Designing a nanobody against a Metallibacterium DUF4177 protein

The target was a DUF4177 domain-containing protein from Metallibacterium, and the sequence used may represent just one domain of it.

Target sequence: MRAGHFFHIENANMTADDIRFEYQVIQLKPAFIGGVTDDALQAALNAAGREGWELVQILYAQNPDLGMRLVCKRAR

Starting nanobody (VHH, 122 residues): QVQLAESGGGLVQAGGSLRLSCAASGRTISTMDVGWFRQAPGKERDFVAGISGSAGKTYYADSVKGRFTITRDNYKNTLYLQMDSLKPEDTAVYYCKGDWFDTSILEMLDVWGQGTLVTVSS

A model of the two together, with the target as the first chain:
Amino acid sequence: MRAGHFFHIENANMTADDIRFEYQVIQLKPAFIGGVTDDALQAALNAAGREGWELVQILYAQNPDLGMRLVCKRAR
Amino acid sequence: QVQLAESGGGLVQAGGSLRLSCAASGRTISTMDVGWFRQAPGKERDFVAGISGSAGKTYYADSVKGRFTITRDNYKNTLYLQMDSLKPEDTAVYYCKGDWFDTSILEMLDVWGQGTLVTVSS
Repeated sequence: MRAGHFFHIENANMTADDIRFEYQVIQLKPAFIGGVTDDALQAALNAAGREGWELVQILYAQNPDLGMRLVCKRAR
Repeated sequence: QVQLAESGGGLVQAGGSLRLSCAASGRTISTMDVGWFRQAPGKERDFVAGISGSAGKTYYADSVKGRFTITRDNYKNTLYLQMDSLKPEDTAVYYCKGDWFDTSILEMLDVWGQGTLVTVSS
């Protein structure tokens, strides 16, 4: 049988050494009438997603005047 | 490129009424959080009233609740402030402000108008 291989079916394209990430932090400052609005959050997530960024985590400030940060990654 | 232009300020007697307008250009007003601030001589710029973007929720400073009404006309791309029962302490330069998330640069941006003077005589 050509078990392959000599057709060793391996996931060679998905080794840990081949996968690298870059990161971007997007700061969402509060609107003047409250905290970070849903409109701003959705716009930021969709804009980042169009460029291949995946949300990893949202960092909330304890002081609401500082808003939040979106930590995003994408493969590179 | 986003601009706000206020109009409608003037001199009015206490107890009177005035309506301010803020014409927006370069961006649809319902995609911004918009509102009014005022600055009396020697004082900081204080919040007066606002409307949130797509949700359209209104907010008022305690000092103007029941006397001022903020509205938005999406066809005219214009924000309004109806001011009734005016008092001398309402005398100030009134500024329009807009905030939004700019998707091209991934940042929160804002813009201010140039202001319109309201003088309320006793």

The site ran from a strand (target I26 to L28) through a largely hydrophobic loop (K29 to T37) to a helical face bearing D39, A40, A43, A44, A47 and A48. Numbering is sequential along each chain and follows no antibody scheme. All structures and binding effects here were computed and would need testing by experiment.

At the start, nanobody residues D33, F37, F47, K97 and D99 surrounded target F32, while S54 hydrogen-bonded to target D39. From CDR3, F101, T103 and M108 lay across the strand and helix. Each variant was made by mutating the best nanobody so far, the incumbent, and was compared with it.

The first variant combined G50V, F101W and M108V, and the modelled interaction became much weaker. No reliable binding arrangement emerged. In the incumbent, G50 of CDR2 grazed target F32 and I33, F101 covered target I26, L28 and the helix, and M108 rested on target L28, K29 and A40. Crowding or lost packing could have been responsible, but no single mutation could be blamed.

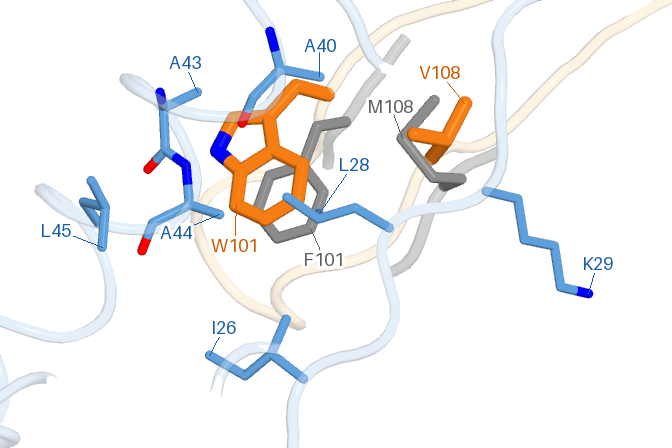
F101W and M108V overlaid on the earlier pose near target I26, L28, K29 and A40, with old side chains gray, new ones orange and target residues blue. In every panel, a dashed line is a polar contact in that particular model; only those that persist from model to model count as bonds in the text.

G53Y, in CDR2, came out behind in the prediction. The glycine had only brushed target D39, and with tyrosine the complex could not be placed with confidence. The turn may have needed glycine's flexibility or lacked room for a ring.

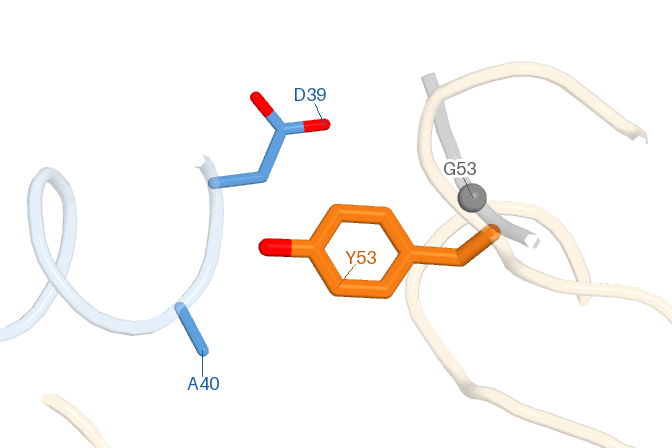
G53Y beside target D39 and A40.

The CDR1 mutation V34L was favored by the calculation and entered the incumbent. Valine had made marginal contact with target F32, and leucine was similarly marginal against target F32 and I33. These contacts did not explain the gain. This position usually points into the nanobody's core, so leucine may have adjusted the support beneath the binding surface.

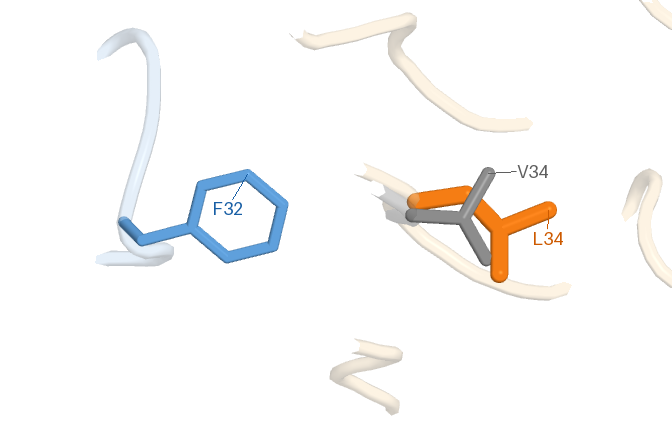
V34L near target F32.

With D33I next door, the modelled interaction grew much stronger. The aspartate had lain against target I33, with its negative charge close to that of target D39. Isoleucine packed against target A31, F32, I33 and T37, and new contacts formed nearby, including one between nanobody T31 and target D39. The mutation probably both relieved repulsion and gave the hydrophobic loop a compatible partner. It was carried forward alongside L34.

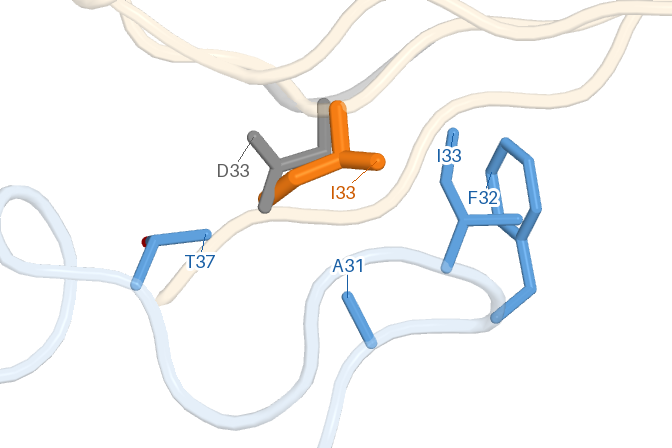
D33I with target A31, F32, I33 and T37.

T31E, S54K and L106I together fell far behind in the prediction. Glutamate at 31 lost threonine's contact with target D39, whose charge might have repelled it. Lysine at 54 offered the opposite charge, yet scarcely reached that aspartate, and the serine's hydrogen bonds disappeared. Isoleucine at 106 kept leucine's contact with target I26 and added A47. Disruption around target D39 was a plausible cause, although the mutations were not separated.

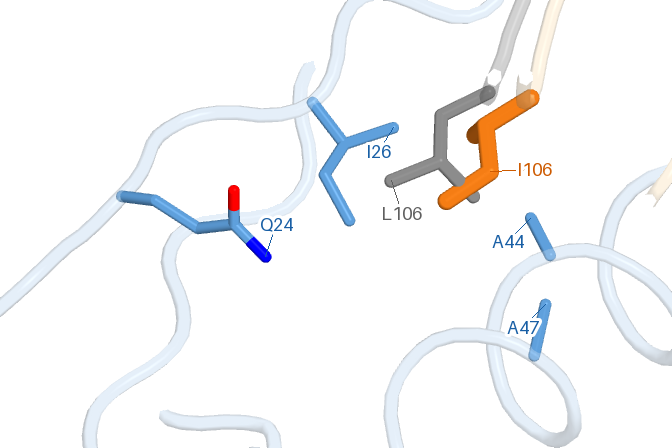
L106I among target Q24, I26, A44 and A47.

The calculation strongly disfavored the combination of I33R, I51P and F101L, which gave no dependable pose. Arginine put a long, charged side chain where isoleucine had met the target's hydrophobic loop. Proline could have distorted the strand at 51, a position that had hardly touched target I33, and leucine removed the ring that had spanned the target's strand and helix. Any of these might have contributed.

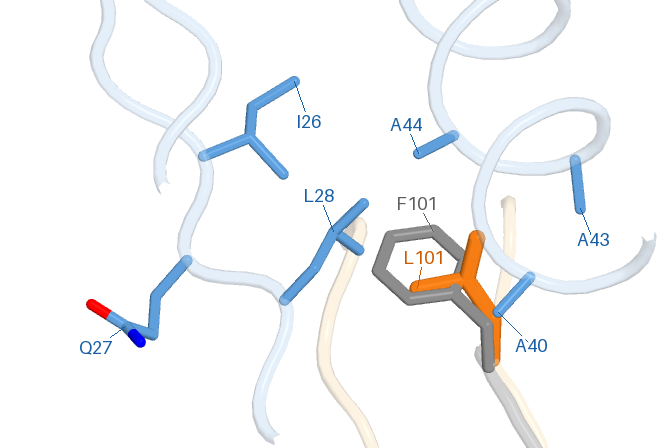
F101L overlaid on the earlier pose, with target I26, L28, A40, A43 and A44.

M108Y on its own weakened the modelled interaction. Tyrosine retained methionine's contacts with target K29 and A31, added P30, and hydrogen-bonded to the side chain and backbone of target T37. Elsewhere, however, nanobody T31 left target D39, S54 lost its backbone hydrogen bond to that residue, and F101 left target I26. In this background, the local gains apparently did not repay the losses.

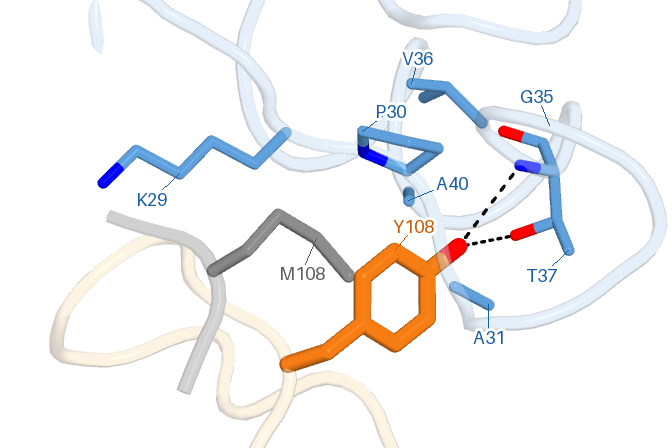
M108Y with target K29, P30, A31 and T37.

F101W, now tested alone, came out far behind in the prediction. Tryptophan touched the same target residues as phenylalanine (I26, L28, A40, A43 and A44), and only the contact of nanobody T31 with target D39 was lost. So small a difference hardly accounted for the size of the effect. Perhaps the larger ring fitted less comfortably between strand and helix.

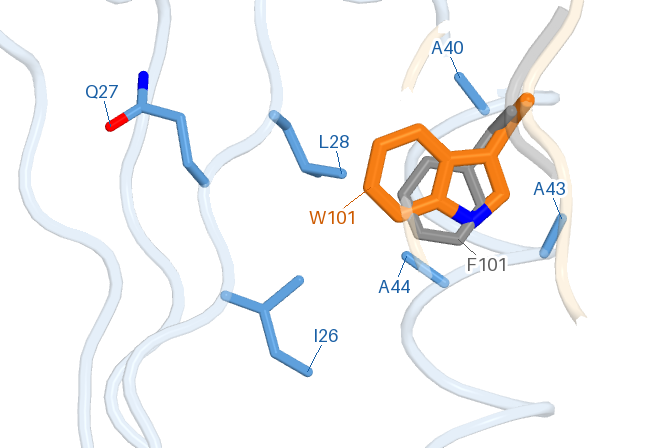
F101W against target I26, L28, A40, A43 and A44.

The CDR3 mutation D99H was disfavored by the calculation. Histidine still packed against target A31 and F32 but lacked the aspartate's hydrogen bond to the F32 backbone, and the contacts of nanobody L106 and M108 shifted. A carboxylate is a good acceptor for an exposed backbone NH, so the missing bond was a likely cost.

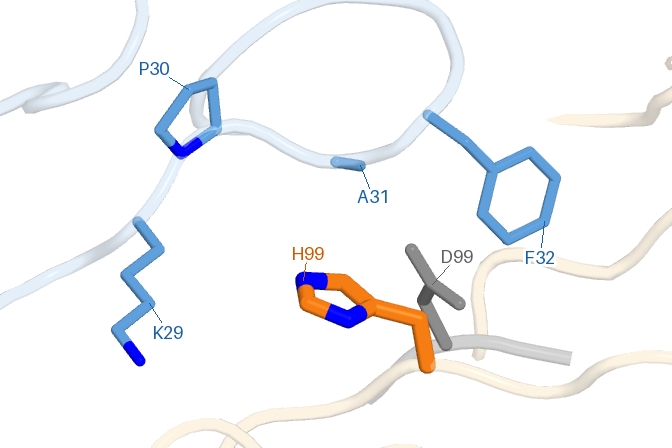
D99H beside target K29, P30, A31 and F32.

Combining I33D, D99E and L106Y made the modelled interaction much weaker. Aspartate at 33 gave up packing on target A31 and T37 and again placed a negative charge near target D39. Glutamate at 99 preserved the bond to the target F32 backbone but lost A31. Tyrosine at 106 extended from target I26 to A47 and hydrogen-bonded to the backbone of A48. Given the earlier result for D33I, its reversal was the leading suspect.

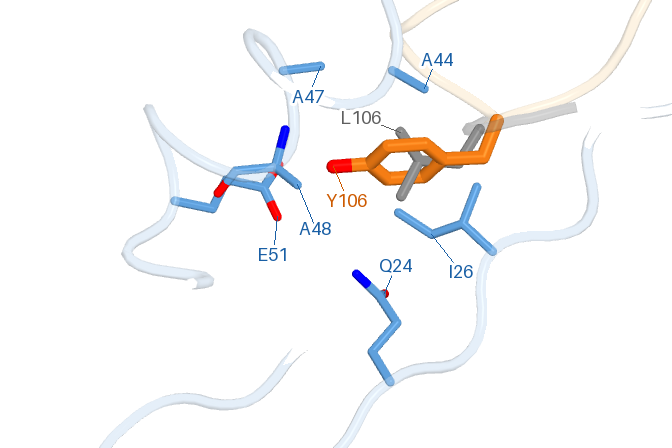
L106Y with target I26, A44, A47 and A48.

A variant carrying G35V, I51Y and L106Q was strongly disfavored by the calculation. Valine at 35 pressed on target F32 and I33, where glycine had made little contact, while tyrosine at 51 remained peripheral. Glutamine at 106 left target I26 and only skimmed A43 and R50. The whole nanobody shifted, and its I33 lost target F32 and T37. Added bulk at 35 may have displaced the target loop from its seat, though the other mutations could also have mattered.

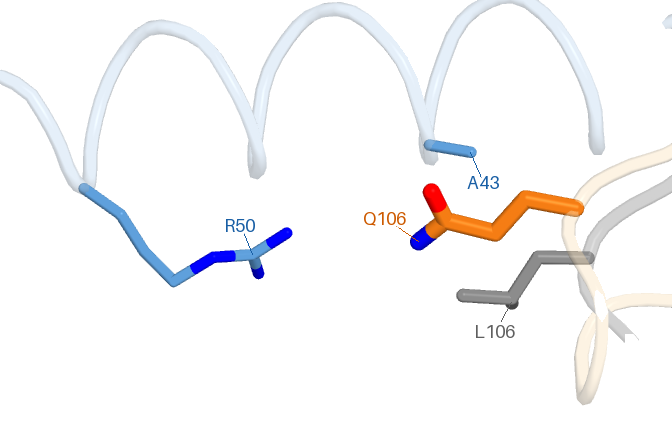
L106Q near target A43 and R50, with the old nanobody overlaid on the new pose.

D99I left the design far behind in the prediction. Like histidine, isoleucine kept the packing on target A31 and F32 without bonding to the backbone. Nanobody F101 and T103 also lost target A40 and A43, respectively, and T31 lost target D39. A hydrophobic replacement had helped at 33, but the aspartate at 99 seemed to do a polar job that isoleucine could not.

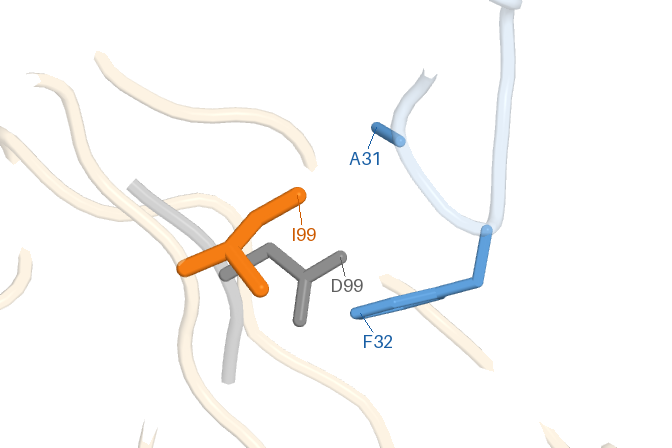
D99I against target A31 and F32.

With G50L, G53L and L106Q, the modelled interaction weakened sharply, and no trustworthy pose was found. The CDR2 glycines had lain at the fringes of target I33 and D39, and L106 had packed on target I26. As with the earlier mutations at 50 and 53, side chains may have been hard to accommodate, although the polar residue at 106 confounded that reading.

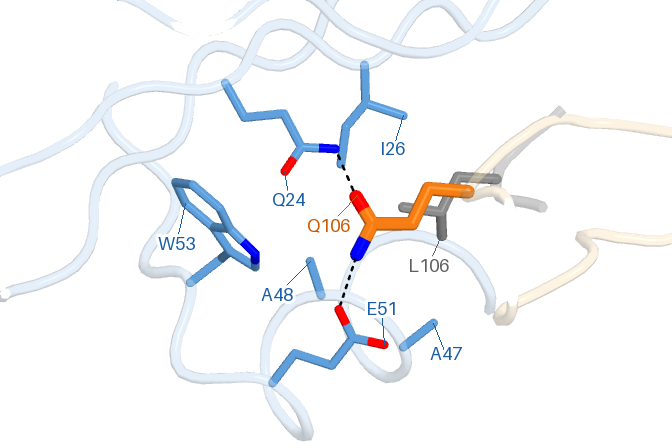
L106Q with target Q24, I26, A47 and A48.

Y59F, F101Y and T103F formed another combination that the calculation heavily disfavored. Phenylalanine at 59 kept target I33 and added G34. Tyrosine at 101 hydrogen-bonded to the backbone of target K29 but abandoned I26, A43 and A44, while phenylalanine at 103 exchanged target A47 for A44. The new hydroxyl may have drawn the ring at 101 away from its hydrophobic seat, or the bulkier neighbor may have pushed it out.

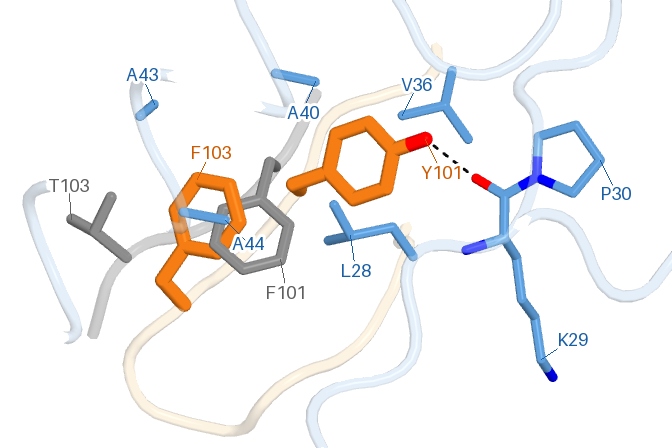
F101Y and T103F with target L28, K29, A40, A43 and A44.

I33V, L106Y and M108Y together came out ahead in the prediction, and all were carried forward. Valine at 33 still packed on target A31, F32 and I33, though no longer on T37. Tyrosine at 106 covered target I26, A44 and A47 and hydrogen-bonded to the A48 backbone. Tyrosine at 108 lay on target P30, A31 and A40 and bonded to T37. Nanobody F101 lost target I26 and A43, but the contacts of T31 and S54 with target D39 survived. Since M108Y alone had been disfavored, its effect either depended on its partners or was outweighed by them.

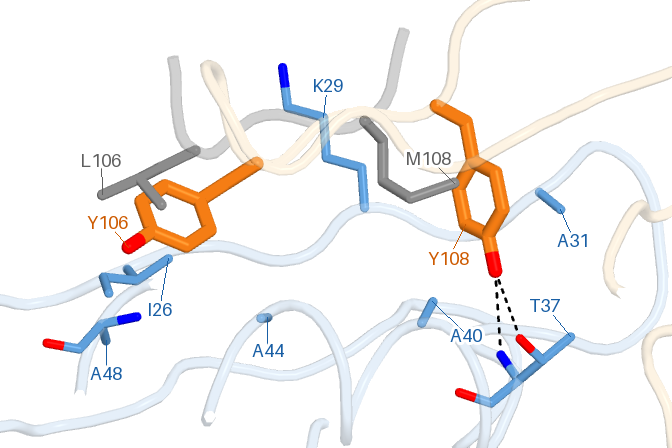
M108Y and L106Y with target I26, A31, T37, A40, A44 and A48.

Against this new incumbent, Y59F, D99E and Y106L gave a weaker modelled interaction. Positions 59 and 99 kept their contacts, including the bond to the target F32 backbone. Leucine at 106 still touched target I26 and A44 but lost A47 and the bond to A48, and nanobody T103 also left target A47. This pointed toward the tyrosine at 106 without isolating it.

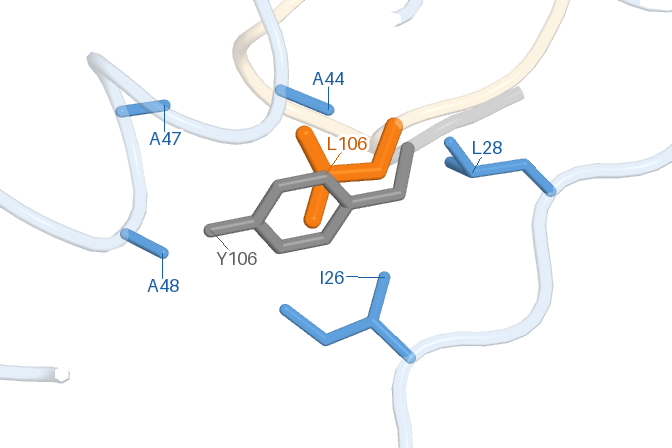
Y106L with target I26, A44, A47 and A48.

The single mutation Y106A was disfavored by the calculation. Alanine made only glancing contact with target I26 through K29, giving up the tyrosine's packing across strand and helix and its bond to the target A48 backbone. The tyrosine therefore contributed in this background, although the shares of its ring and hydroxyl remained unresolved.

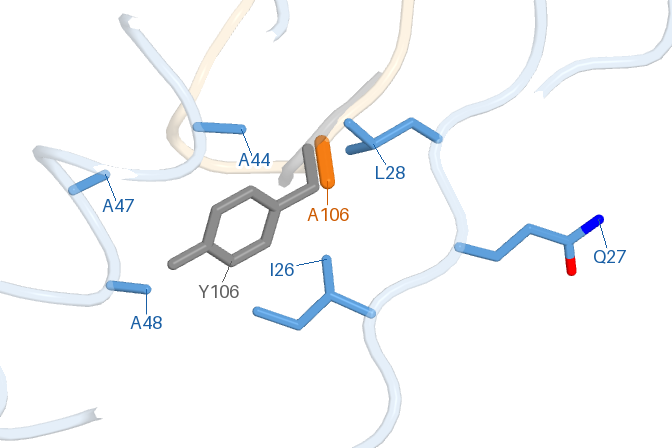
Y106A with target I26, L28, A44, A47 and A48.

The best design overall differed from the start by D33V, V34L, L106Y and M108Y. It came out far ahead of the starting nanobody in the prediction, with a confidently modelled interface.

Final nanobody: QVQLAESGGGLVQAGGSLRLSCAASGRTISTMVLGWFRQAPGKERDFVAGISGSAGKTYYADSVKGRFTITRDNYKNTLYLQMDSLKPEDTAVYYCKGDWFDTSIYEYLDVWGQGTLVTVSS

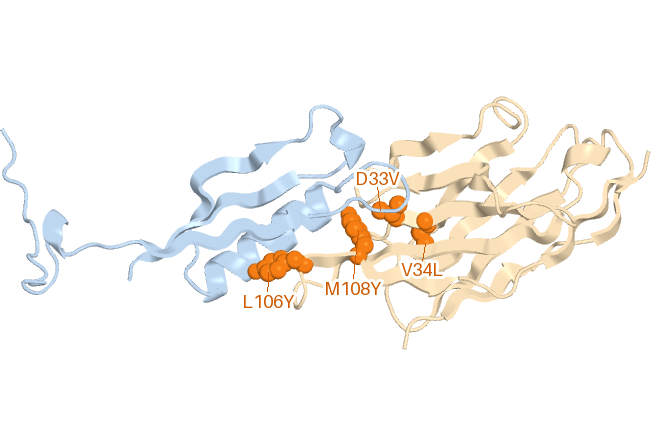
The final complex, with the target pale blue, the nanobody pale orange and side chains that differ from the start as orange spheres.

For this target, the predictions favored a hydrophobic cradle for its F32 and I33, built from isoleucine or valine at nanobody position 33 together with the unchanged F37, F47, Y59 and K97, and with leucine at 34. They favored aspartate at 99 to bond to the target loop's backbone, and the small polar T31 and S54 beside target D39. Across the target's strand and alanine-rich helix, they favored phenylalanine at 101, flanked by T103, and tyrosine at 106. Tyrosine at 108 bonded to target T37 but came out ahead only in combination.

The predictions argued against a negative charge at 33, tryptophan at 101, and residues at 99 that lost the backbone hydrogen bond. Every variant that replaced the nanobody's glycine at 35, 50 or 53 also fell behind, although only G53Y was tested alone.